# Substitutions in a minibinder against a DUF374 protein

The target is a DUF374 domain-containing protein from Thermodesulfobacteriota.

Target sequence: MTLKINQILASRSAQLLLYKFIRLYSLTYRLEVQNEGEWLDDYLHNNASIVLCVHHQQFFPAIRYFQRYKKYKPGLMISQSKDGEFIAGVANRSGWTTVRGSSSKGGQEALKGMIDHLAMYRLAGHIIDGPRGPFGVVKPGAIRLAHATNSAIVPFYTRTDRAWYARSWDKFSLPKPFSKVVLRFGEKIVFQQTDTSEAFEAQRKALEEIMFHGNEKLKADVR

Starting binder: SKEEEEHRLEIITVFKQDFDEILDMIVKMTGGDKKLRKELIDLVFEIFEGMSLAHFENGLITGKDFDDLVKEFSRIKKEKLKVN

The predicted pose of the binder on its target:
């Protein structure tokens, strides 16, 4: 059985199967969405530029819902690894434009690409604790992007009543089949330009605390 | 509710579409090996029937939806097995 599949090891076929598996799996859970209206109304009717921000742990349960944003051509920054290549294929099939750096130094290239994307389409996603963590520690990229594009940051969180959690640094959350998943958007945050590294660091820590408390509040609301 | 109906319809649409597309991939990948093709298509049919049953048992689709899905899977399977 496996020999012919190995001979056809086309990365396109593997990406398609992964996308279909994710979509099929996500159809088992019951999704409740909270607080979408405010930021979405600003995006649609007030010309707002929005960066949706999430912990690495929590992005997977939102993928099914976020397919509906494909008509807005949202951007997502993805690493330049083989694993990133597979995830890029899933994101692109979901209607998201992927933005990638070219190397380990590719962070500036990816940031530039995201700035260009937000200038055109005004919607992006960002995983704030990066590809290697540590968990919950906000990297500077989201705030740099918000400053460069005058975008608001909208955190979001997912929580399920029944999940498996990986033992990895991100404690990756996989909802059990047919569980209840809550997707909650936080309040819109506008960070003013900063003149000093200390002011920038204060903003980074503020976002970190806001997202920590937002996650803890959702965890308490969803047992 | 409206959200439940949208979710129900999404399940039905995605299951039909993905079954058809996966079977197309199997036909293409197996080339002239009709024994392997049938084995893989039968496996995928059983998986989709099982998923459909599970969604019915969990209240996400109706019994009529389940029956209609299995009929459509059977139709698609017969169609793909005719390809030389």
């Amino acid at each position: 059985m496996t020999l012919k599949i190995n001979q056809i090891l086309a990365s396109r076929s593997a990406q398609l199967l992964l996308y279909k598996f994710i979509r099929l799996y996500s159809l088992t859970y019951r999704l409740e969405v909270q607080n979408e209206g405010e930021w979405l109304d600003d995006y649609l009717h007030n010309n707002a530029s929005i960066v949706l921000c999430v912990h690495h742990q929590q992005f997977f349960p939102a993928i099914r819902y976020f397919q509906r944003y494909k008509k807005y051509k949202p951007g997502l920054m993805i690493s330049q690894s083989k694993d990133g290549e597979f995830i890029a294929g899933v994101a692109n099939r979901s209607g998201w434009t992927t933005v990638r750096g070219s190397s380990s130094k590719g962070g500036q290239e990816a940031l530039k690409g995201m700035i260009d994307h937000l200038a055109m389409y005004r919607l992006a996603g960002h995983i704030i604790d990066g590809p290697r963590g540590p968990f919950g520690v906000v990297k500077p990229g989201a705030i740099r992007l918000a400053h460069a594009t005058n975008s608001a940051i909208v955190p979001f969180y997912t929580r399920t009543d029944r999940a498996w959690y990986a033992r990895s640094w991100d404690k990756f959350s996989l909802p059990k089949p047919f569980s209840k998943v809550v997707l909650r958007f936080g309040e819109k945050i506008v960070f003013q330009q900063t003149d000093t590294s200390e002011a920038f660091e204060a903003q980074r820590k503020a976002l970190e605390e806001i997202m920590f408390h937002g996650n803890e509040k959702l965890k308490a609301d969803v047992r | 509710s409206k959200e439940e109906e949208e979710h129900r319809l999404e399940i039905i649409t995605v299951f039909k579409q993905d079954f058809d597309e996966i079977l197309d991939m199997i036909v293409k990948m197996t080339g002239g090996d009709k024994k392997l093709r049938k084995e893989l298509i039968d496996l995928v049919f059983e998986i989709f029937e099982g998923m459909s049953l599970a969604h019915f048992e969990n209240g996400l689709i109706t019994g009529k939806d389940f029956d209609d899905l299995v009929k459509e899977f059977s139709r698609i399977k017969k169609e793909k097995l005719k390809v030389n």

All structures and binding effects here are computed, not measured, and may be mistaken.

## Glu10 to Ile, Ala54 to Ile

The binder bearing Glu10 to Ile and Ala54 to Ile is predicted to stick far worse than the starting design, our initial template. Glu10 originally rests against target Leu27, and Ala54 against target Phe178. The mutant cannot be placed reliably, so its contacts are unknown, and either substitution could be responsible.

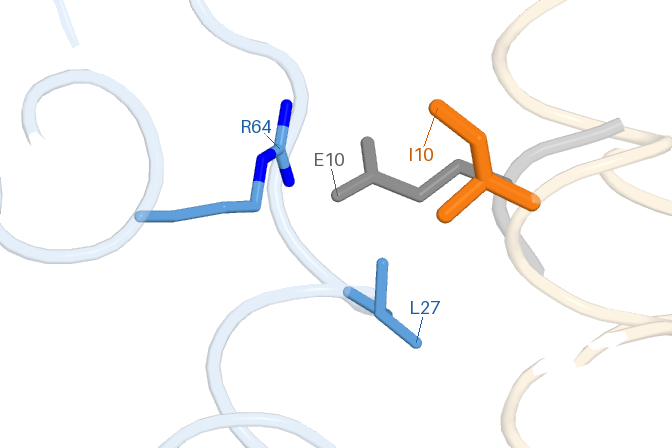
Glu10 to Ile near target Leu27 and Arg64, with the old side chain gray, the new one orange and target residues blue. These views use one predicted model apiece and draw its polar contacts as dashes; only those that persist from model to model count as bonds in the text.

## Glu21 to Ile, His55 to Phe, Asn58 to Tyr

With Glu21 to Ile, His55 to Phe and Asn58 to Tyr, the modelled binder holds the target less firmly. Ile21 touches target Lys20 but cannot keep the salt bridge. Phe55 lies against target Leu27 without histidine's hydrogen bond to its backbone, while Tyr58 preserves asparagine's contacts. Binder Asp18 also loses its bridge to target Arg23, so missing polar interactions are a plausible cause.

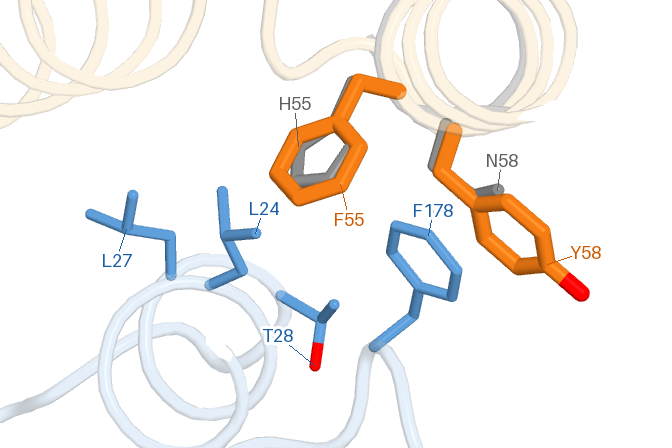
His55 to Phe and Asn58 to Tyr, with target Leu24, Leu27, Thr28 and Phe178.

## Phe48 to Glu, Leu60 to Tyr

For Phe48 to Glu and Leu60 to Tyr, binding is expected to fall sharply. In the template, Phe48 meets target Leu24, and Leu60 nestles among target Thr28, Arg30 and Phe178. No dependable complex emerges, but a charge beside leucine or a bulky ring in the binder's loop could be costly.

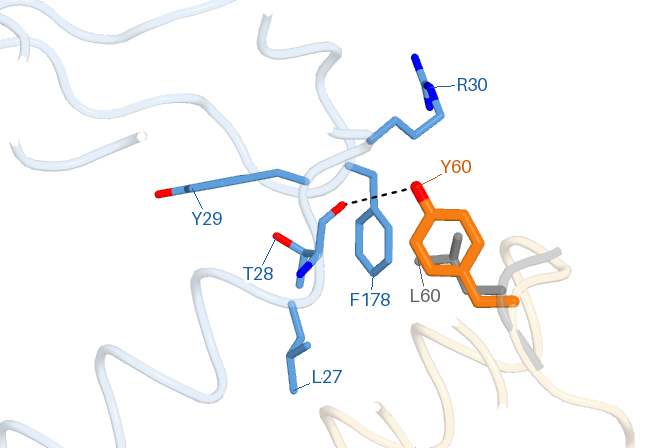
Leu60 to Tyr beside target Thr28, Arg30 and Phe178.

## Asp18 to Gln

The mutant carrying Asp18 to Gln is predicted to stick worse than the template. From the binder's first helix, Asp18 forms salt bridges with target Lys20 and Arg23. Neutral glutamine instead hydrogen-bonds to that lysine and touches target Leu24, which apparently does not make up for the lost charge.

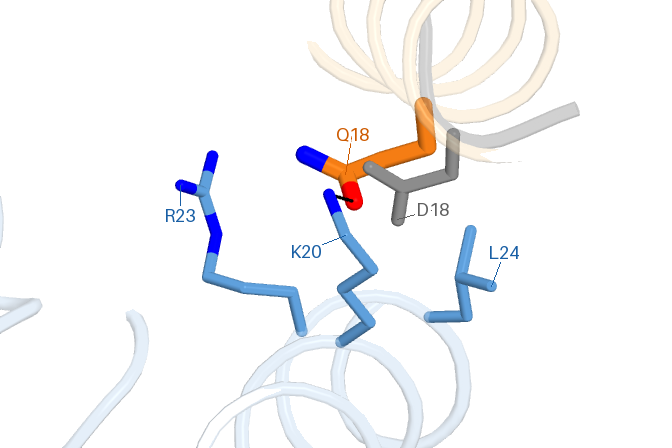
Asp18 to Gln with target Lys20, Arg23 and Leu24.

## Glu10 to Leu, Val14 to Ser, Met29 to Phe

With Glu10 to Leu, Val14 to Ser and Met29 to Phe, the computed grip is much weaker. The template's Glu10 and Val14 both lean on target Leu27, and Val14 also meets target Arg23, whereas Met29 has no consistent partner. Small, polar serine may remove useful packing, though the mutant's placement is too uncertain to tell.

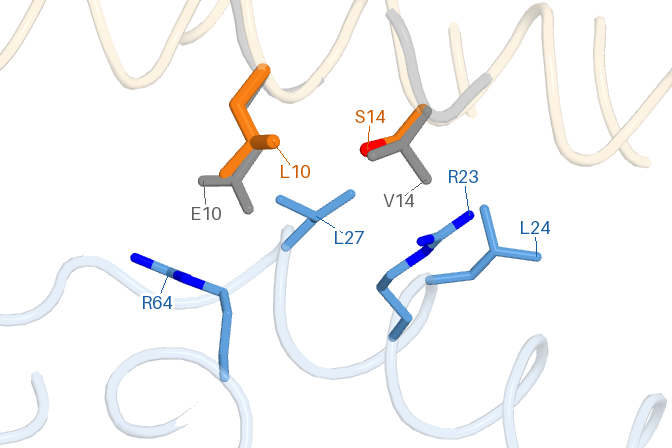
Val14 to Ser and Glu10 to Leu, overlaid on the template's pose near target Arg23, Leu24, Leu27 and Arg64.

## Ile11 to Thr, Ala54 to Gly, Asn58 to Leu

For Ile11 to Thr, Ala54 to Gly and Asn58 to Leu, predicted binding drops steeply, leaving no trustworthy arrangement. Binder Ile11 normally covers target Leu27, while Ala54 and Asn58 sit against target Phe178. Threonine and glycine offer less nonpolar surface, and glycine may loosen the second helix, but these effects cannot be separated.

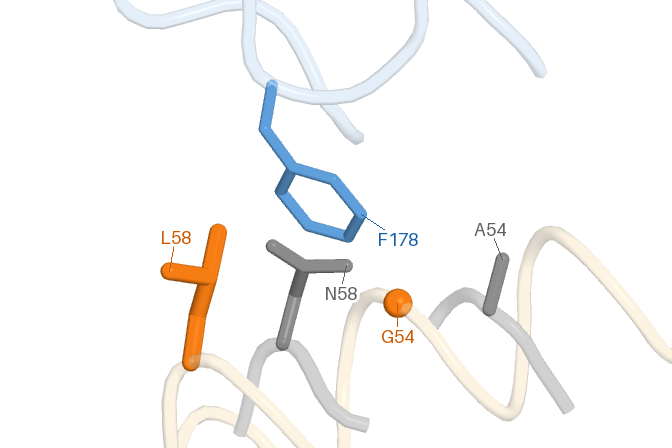
Asn58 to Leu and Ala54 to Gly beside target Phe178.

## Gln17 to Glu

The binder bearing Gln17 to Glu is expected to stick about as well as the template. Gln17 only grazes target Arg23, whereas glutamate forms a salt bridge with it, and binder Phe15 now reaches target Leu27. The contacts do not explain the lack of gain, and the template stays unchanged.

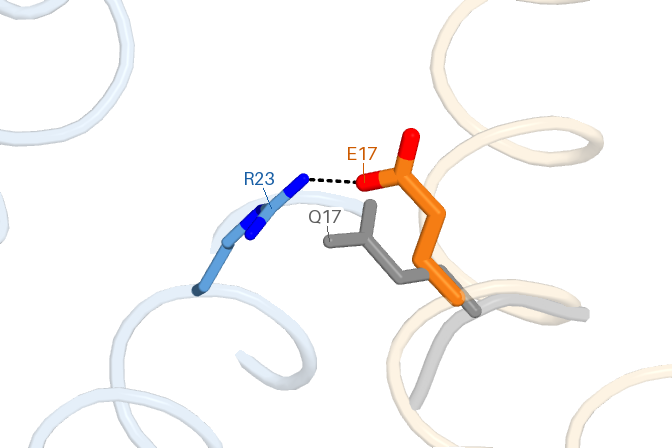
Gln17 to Glu next to target Arg23.

## Glu10 to Arg, Ile11 to Leu

With Glu10 to Arg and Ile11 to Leu, the binder is predicted to hold far less firmly. Both original residues contact target Leu27. Arginine might be repelled by nearby target Arg64, or leucine's different branching might fit poorly, but there is no credible bound structure to check.

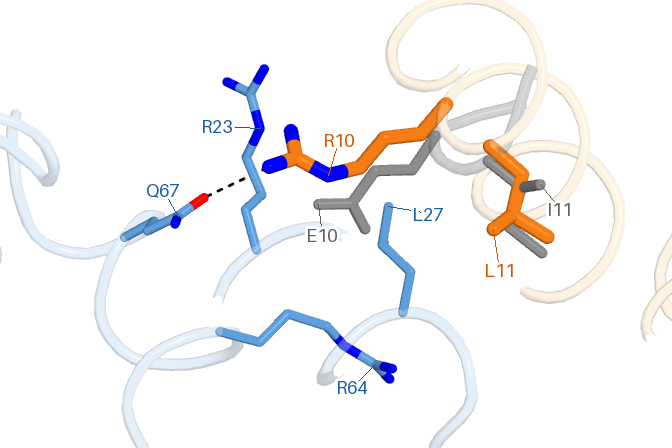
Glu10 to Arg and Ile11 to Leu among target Arg23, Leu27, Arg64 and Gln67.

## Met25 to Pro, Met29 to Trp, Asn58 to Glu

For Met25 to Pro, Met29 to Trp and Asn58 to Glu, the model expects a large fall in binding and cannot settle on a placement. Binder Met25 had covered target Ser13, Leu16 and Leu17, and Asn58 had touched target Arg30 and Phe178, with Met29 making no lasting contact. Proline is a reasonable suspect because it disrupts helices, although it is not tested alone.

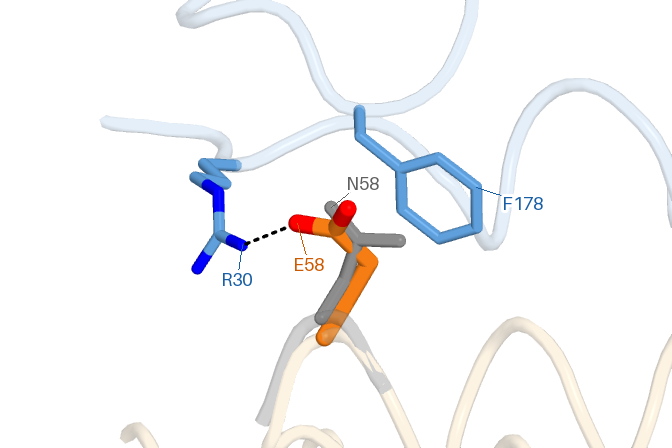
Asn58 to Glu with target Arg30 and Phe178.

## Gln17 to Ala, Leu60 to Arg

The mutant with Gln17 to Ala and Leu60 to Arg is predicted to stick roughly as well as the template. Alanine gives up only a glancing contact with target Arg23. Arg60 still lies against target Arg30 and Phe178, despite bringing like charges together. Hydrogen bonds from binder His55 and Asn58 disappear, perhaps offset by new packing of Phe15 and His55 against target Leu27. Neither substitution is kept.

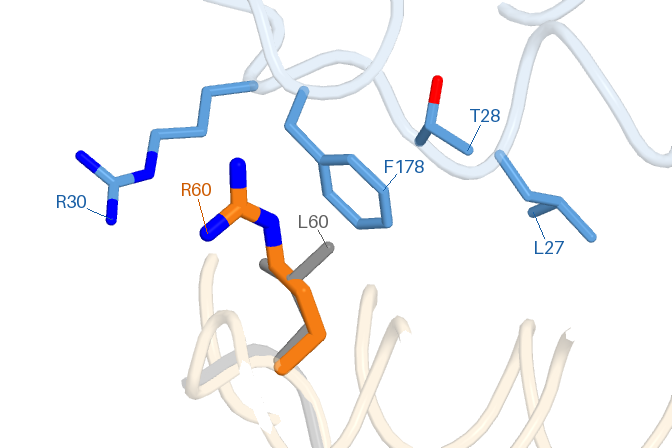
Leu60 to Arg near target Leu27, Thr28, Arg30 and Phe178.

## Asp18 to Glu, Asp42 to Asn

With Asp18 to Glu and Asp42 to Asn, the modelled binder holds the target more firmly. The longer Glu18 retains the salt bridges to target Lys20 and Arg23 and also reaches target Leu24. Binder Gln17 gains a hydrogen bond to that arginine, and Phe15 meets target Leu27. Position 42 has no stable target contact before or after, making Glu18 the likelier, though unproven, contributor. Both substitutions enter the template.

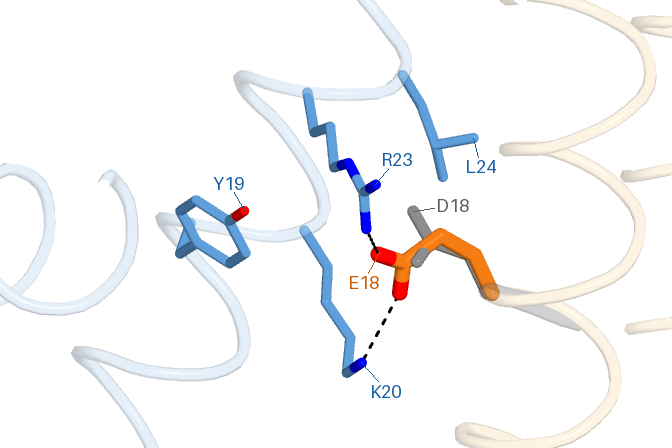
Asp18 to Glu with target Tyr19, Lys20, Arg23 and Leu24.

## Glu10 to Lys, Ile11 to Met

For Glu10 to Lys and Ile11 to Met, computed binding falls far below the updated template's. The residues replaced both sit against target Leu27, and the mutant has no well-defined position. Every mutant replacing binder Glu10 has fared badly, suggesting that the acid matters, but each also carries other substitutions.

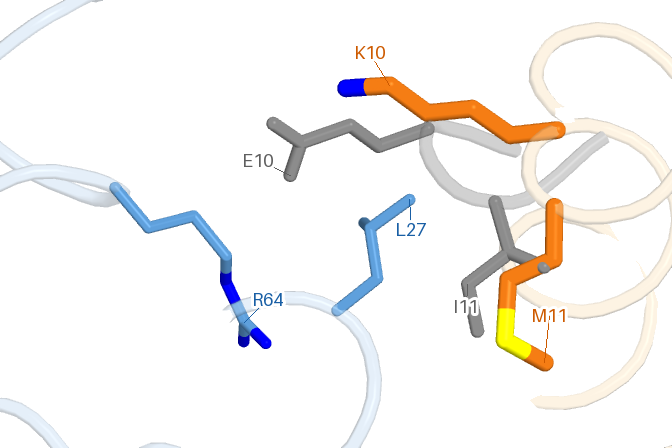
Glu10 to Lys and Ile11 to Met near target Leu27 and Arg64.

## Gln17 to Glu alongside Glu18

The binder bearing Gln17 to Glu is now predicted to stick better than the template, and replaces it. The hydrogen bond to target Arg23 becomes a salt bridge. Binder Glu10 also pairs with target Arg64, and His55 regains a contact with target Thr28. The same substitution made little difference earlier, so its value seems to depend on context, possibly the neighbouring Glu18.

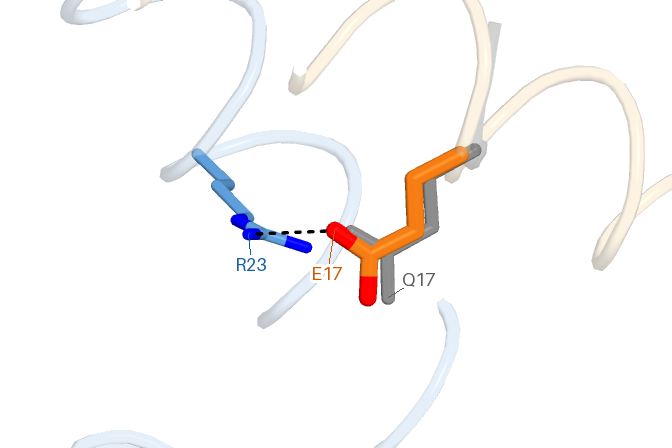
Gln17 to Glu beside target Arg23.

## Asp33 to Asn, Leu53 to Lys, Val83 to Met

With Asp33 to Asn, Leu53 to Lys and Val83 to Met, the predicted hold is firmer, and all three join the template. Binder positions 33 and 83 lie in loops, and 53 in the second helix. None consistently touches the target before or after, so contacts do not explain the improvement.

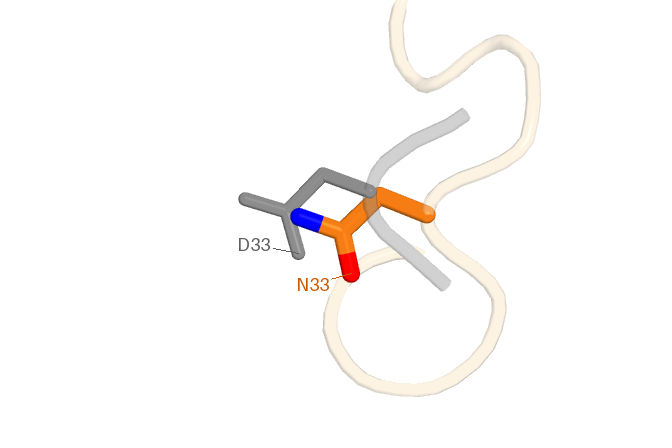
Asp33 to Asn, with no target residue near enough to draw.

## Glu6 to Gln, Met51 to Phe, Leu60 to Arg

For Glu6 to Gln, Met51 to Phe and Leu60 to Arg, binding is expected to fall. Position 6 loses a faint contact with target Arg68, and Phe51 only brushes target Leu24, where methionine had packed. Arg60 hydrogen-bonds to the backbone of target Phe178 but sits near the positive target Arg30. Binder His7 also loses packing, and His55 its hydrogen bond. Since Arg60 was tolerated earlier, the other substitutions or the changed background may be responsible. The template stands.

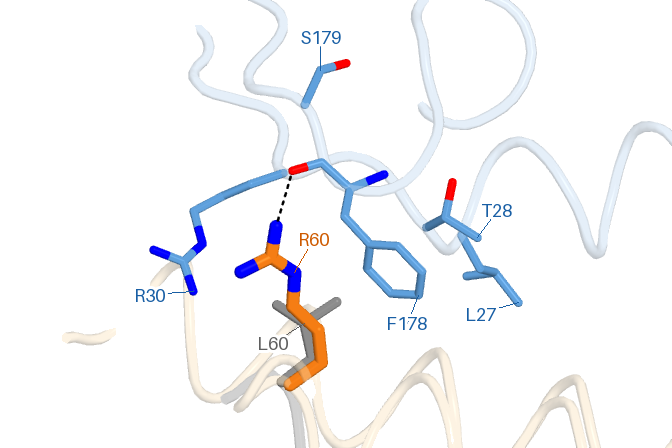
Leu60 to Arg among target Thr28, Arg30, Phe178 and Ser179.

## The resulting design and what the target wants

The best design carries Gln17 to Glu, Asp18 to Glu, Asp33 to Asn, Asp42 to Asn, Leu53 to Lys and Val83 to Met, and is predicted to bind far better than the starting binder.

Final binder: SKEEEEHRLEIITVFKEEFDEILDMIVKMTGGNKKLRKELINLVFEIFEGMSKAHFENGLITGKDFDDLVKEFSRIKKEKLKMN

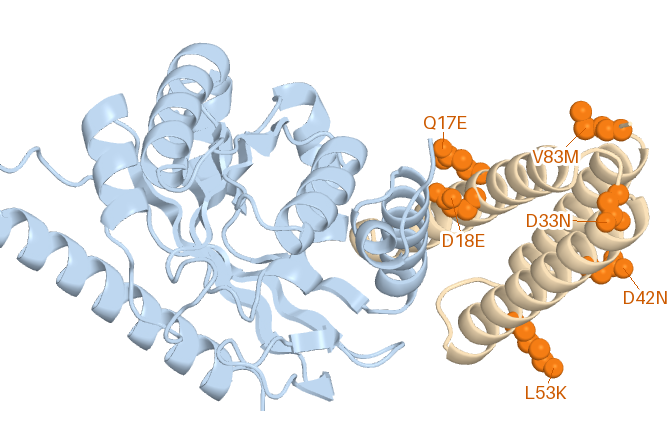
The final complex, with the target pale blue, the binder pale orange and substituted side chains as orange spheres.

The predictions favor acids along the binder's first helix: glutamates at 17, 18 and 21 facing target Lys20 and Arg23, and Glu10 facing target Arg64. Single substitutions support this directly only at 17 and 18.

They also favor keeping nonpolar Ile11, Val14, Phe15, Phe48 and Met51 around target Leu24 and Leu27, with Met25 on target Leu16. Binder Ala54, His55, Asn58 and Leu60 surround target Phe178, while His7 and His55 supply hydrogen bonds to the backbone of target Leu27.

The clearest thing to avoid is neutralizing binder position 18. Combined substitutions argue more tentatively against replacing Glu10 or His55, putting polar side chains into the nonpolar patch, and introducing proline or glycine into the contacting helices.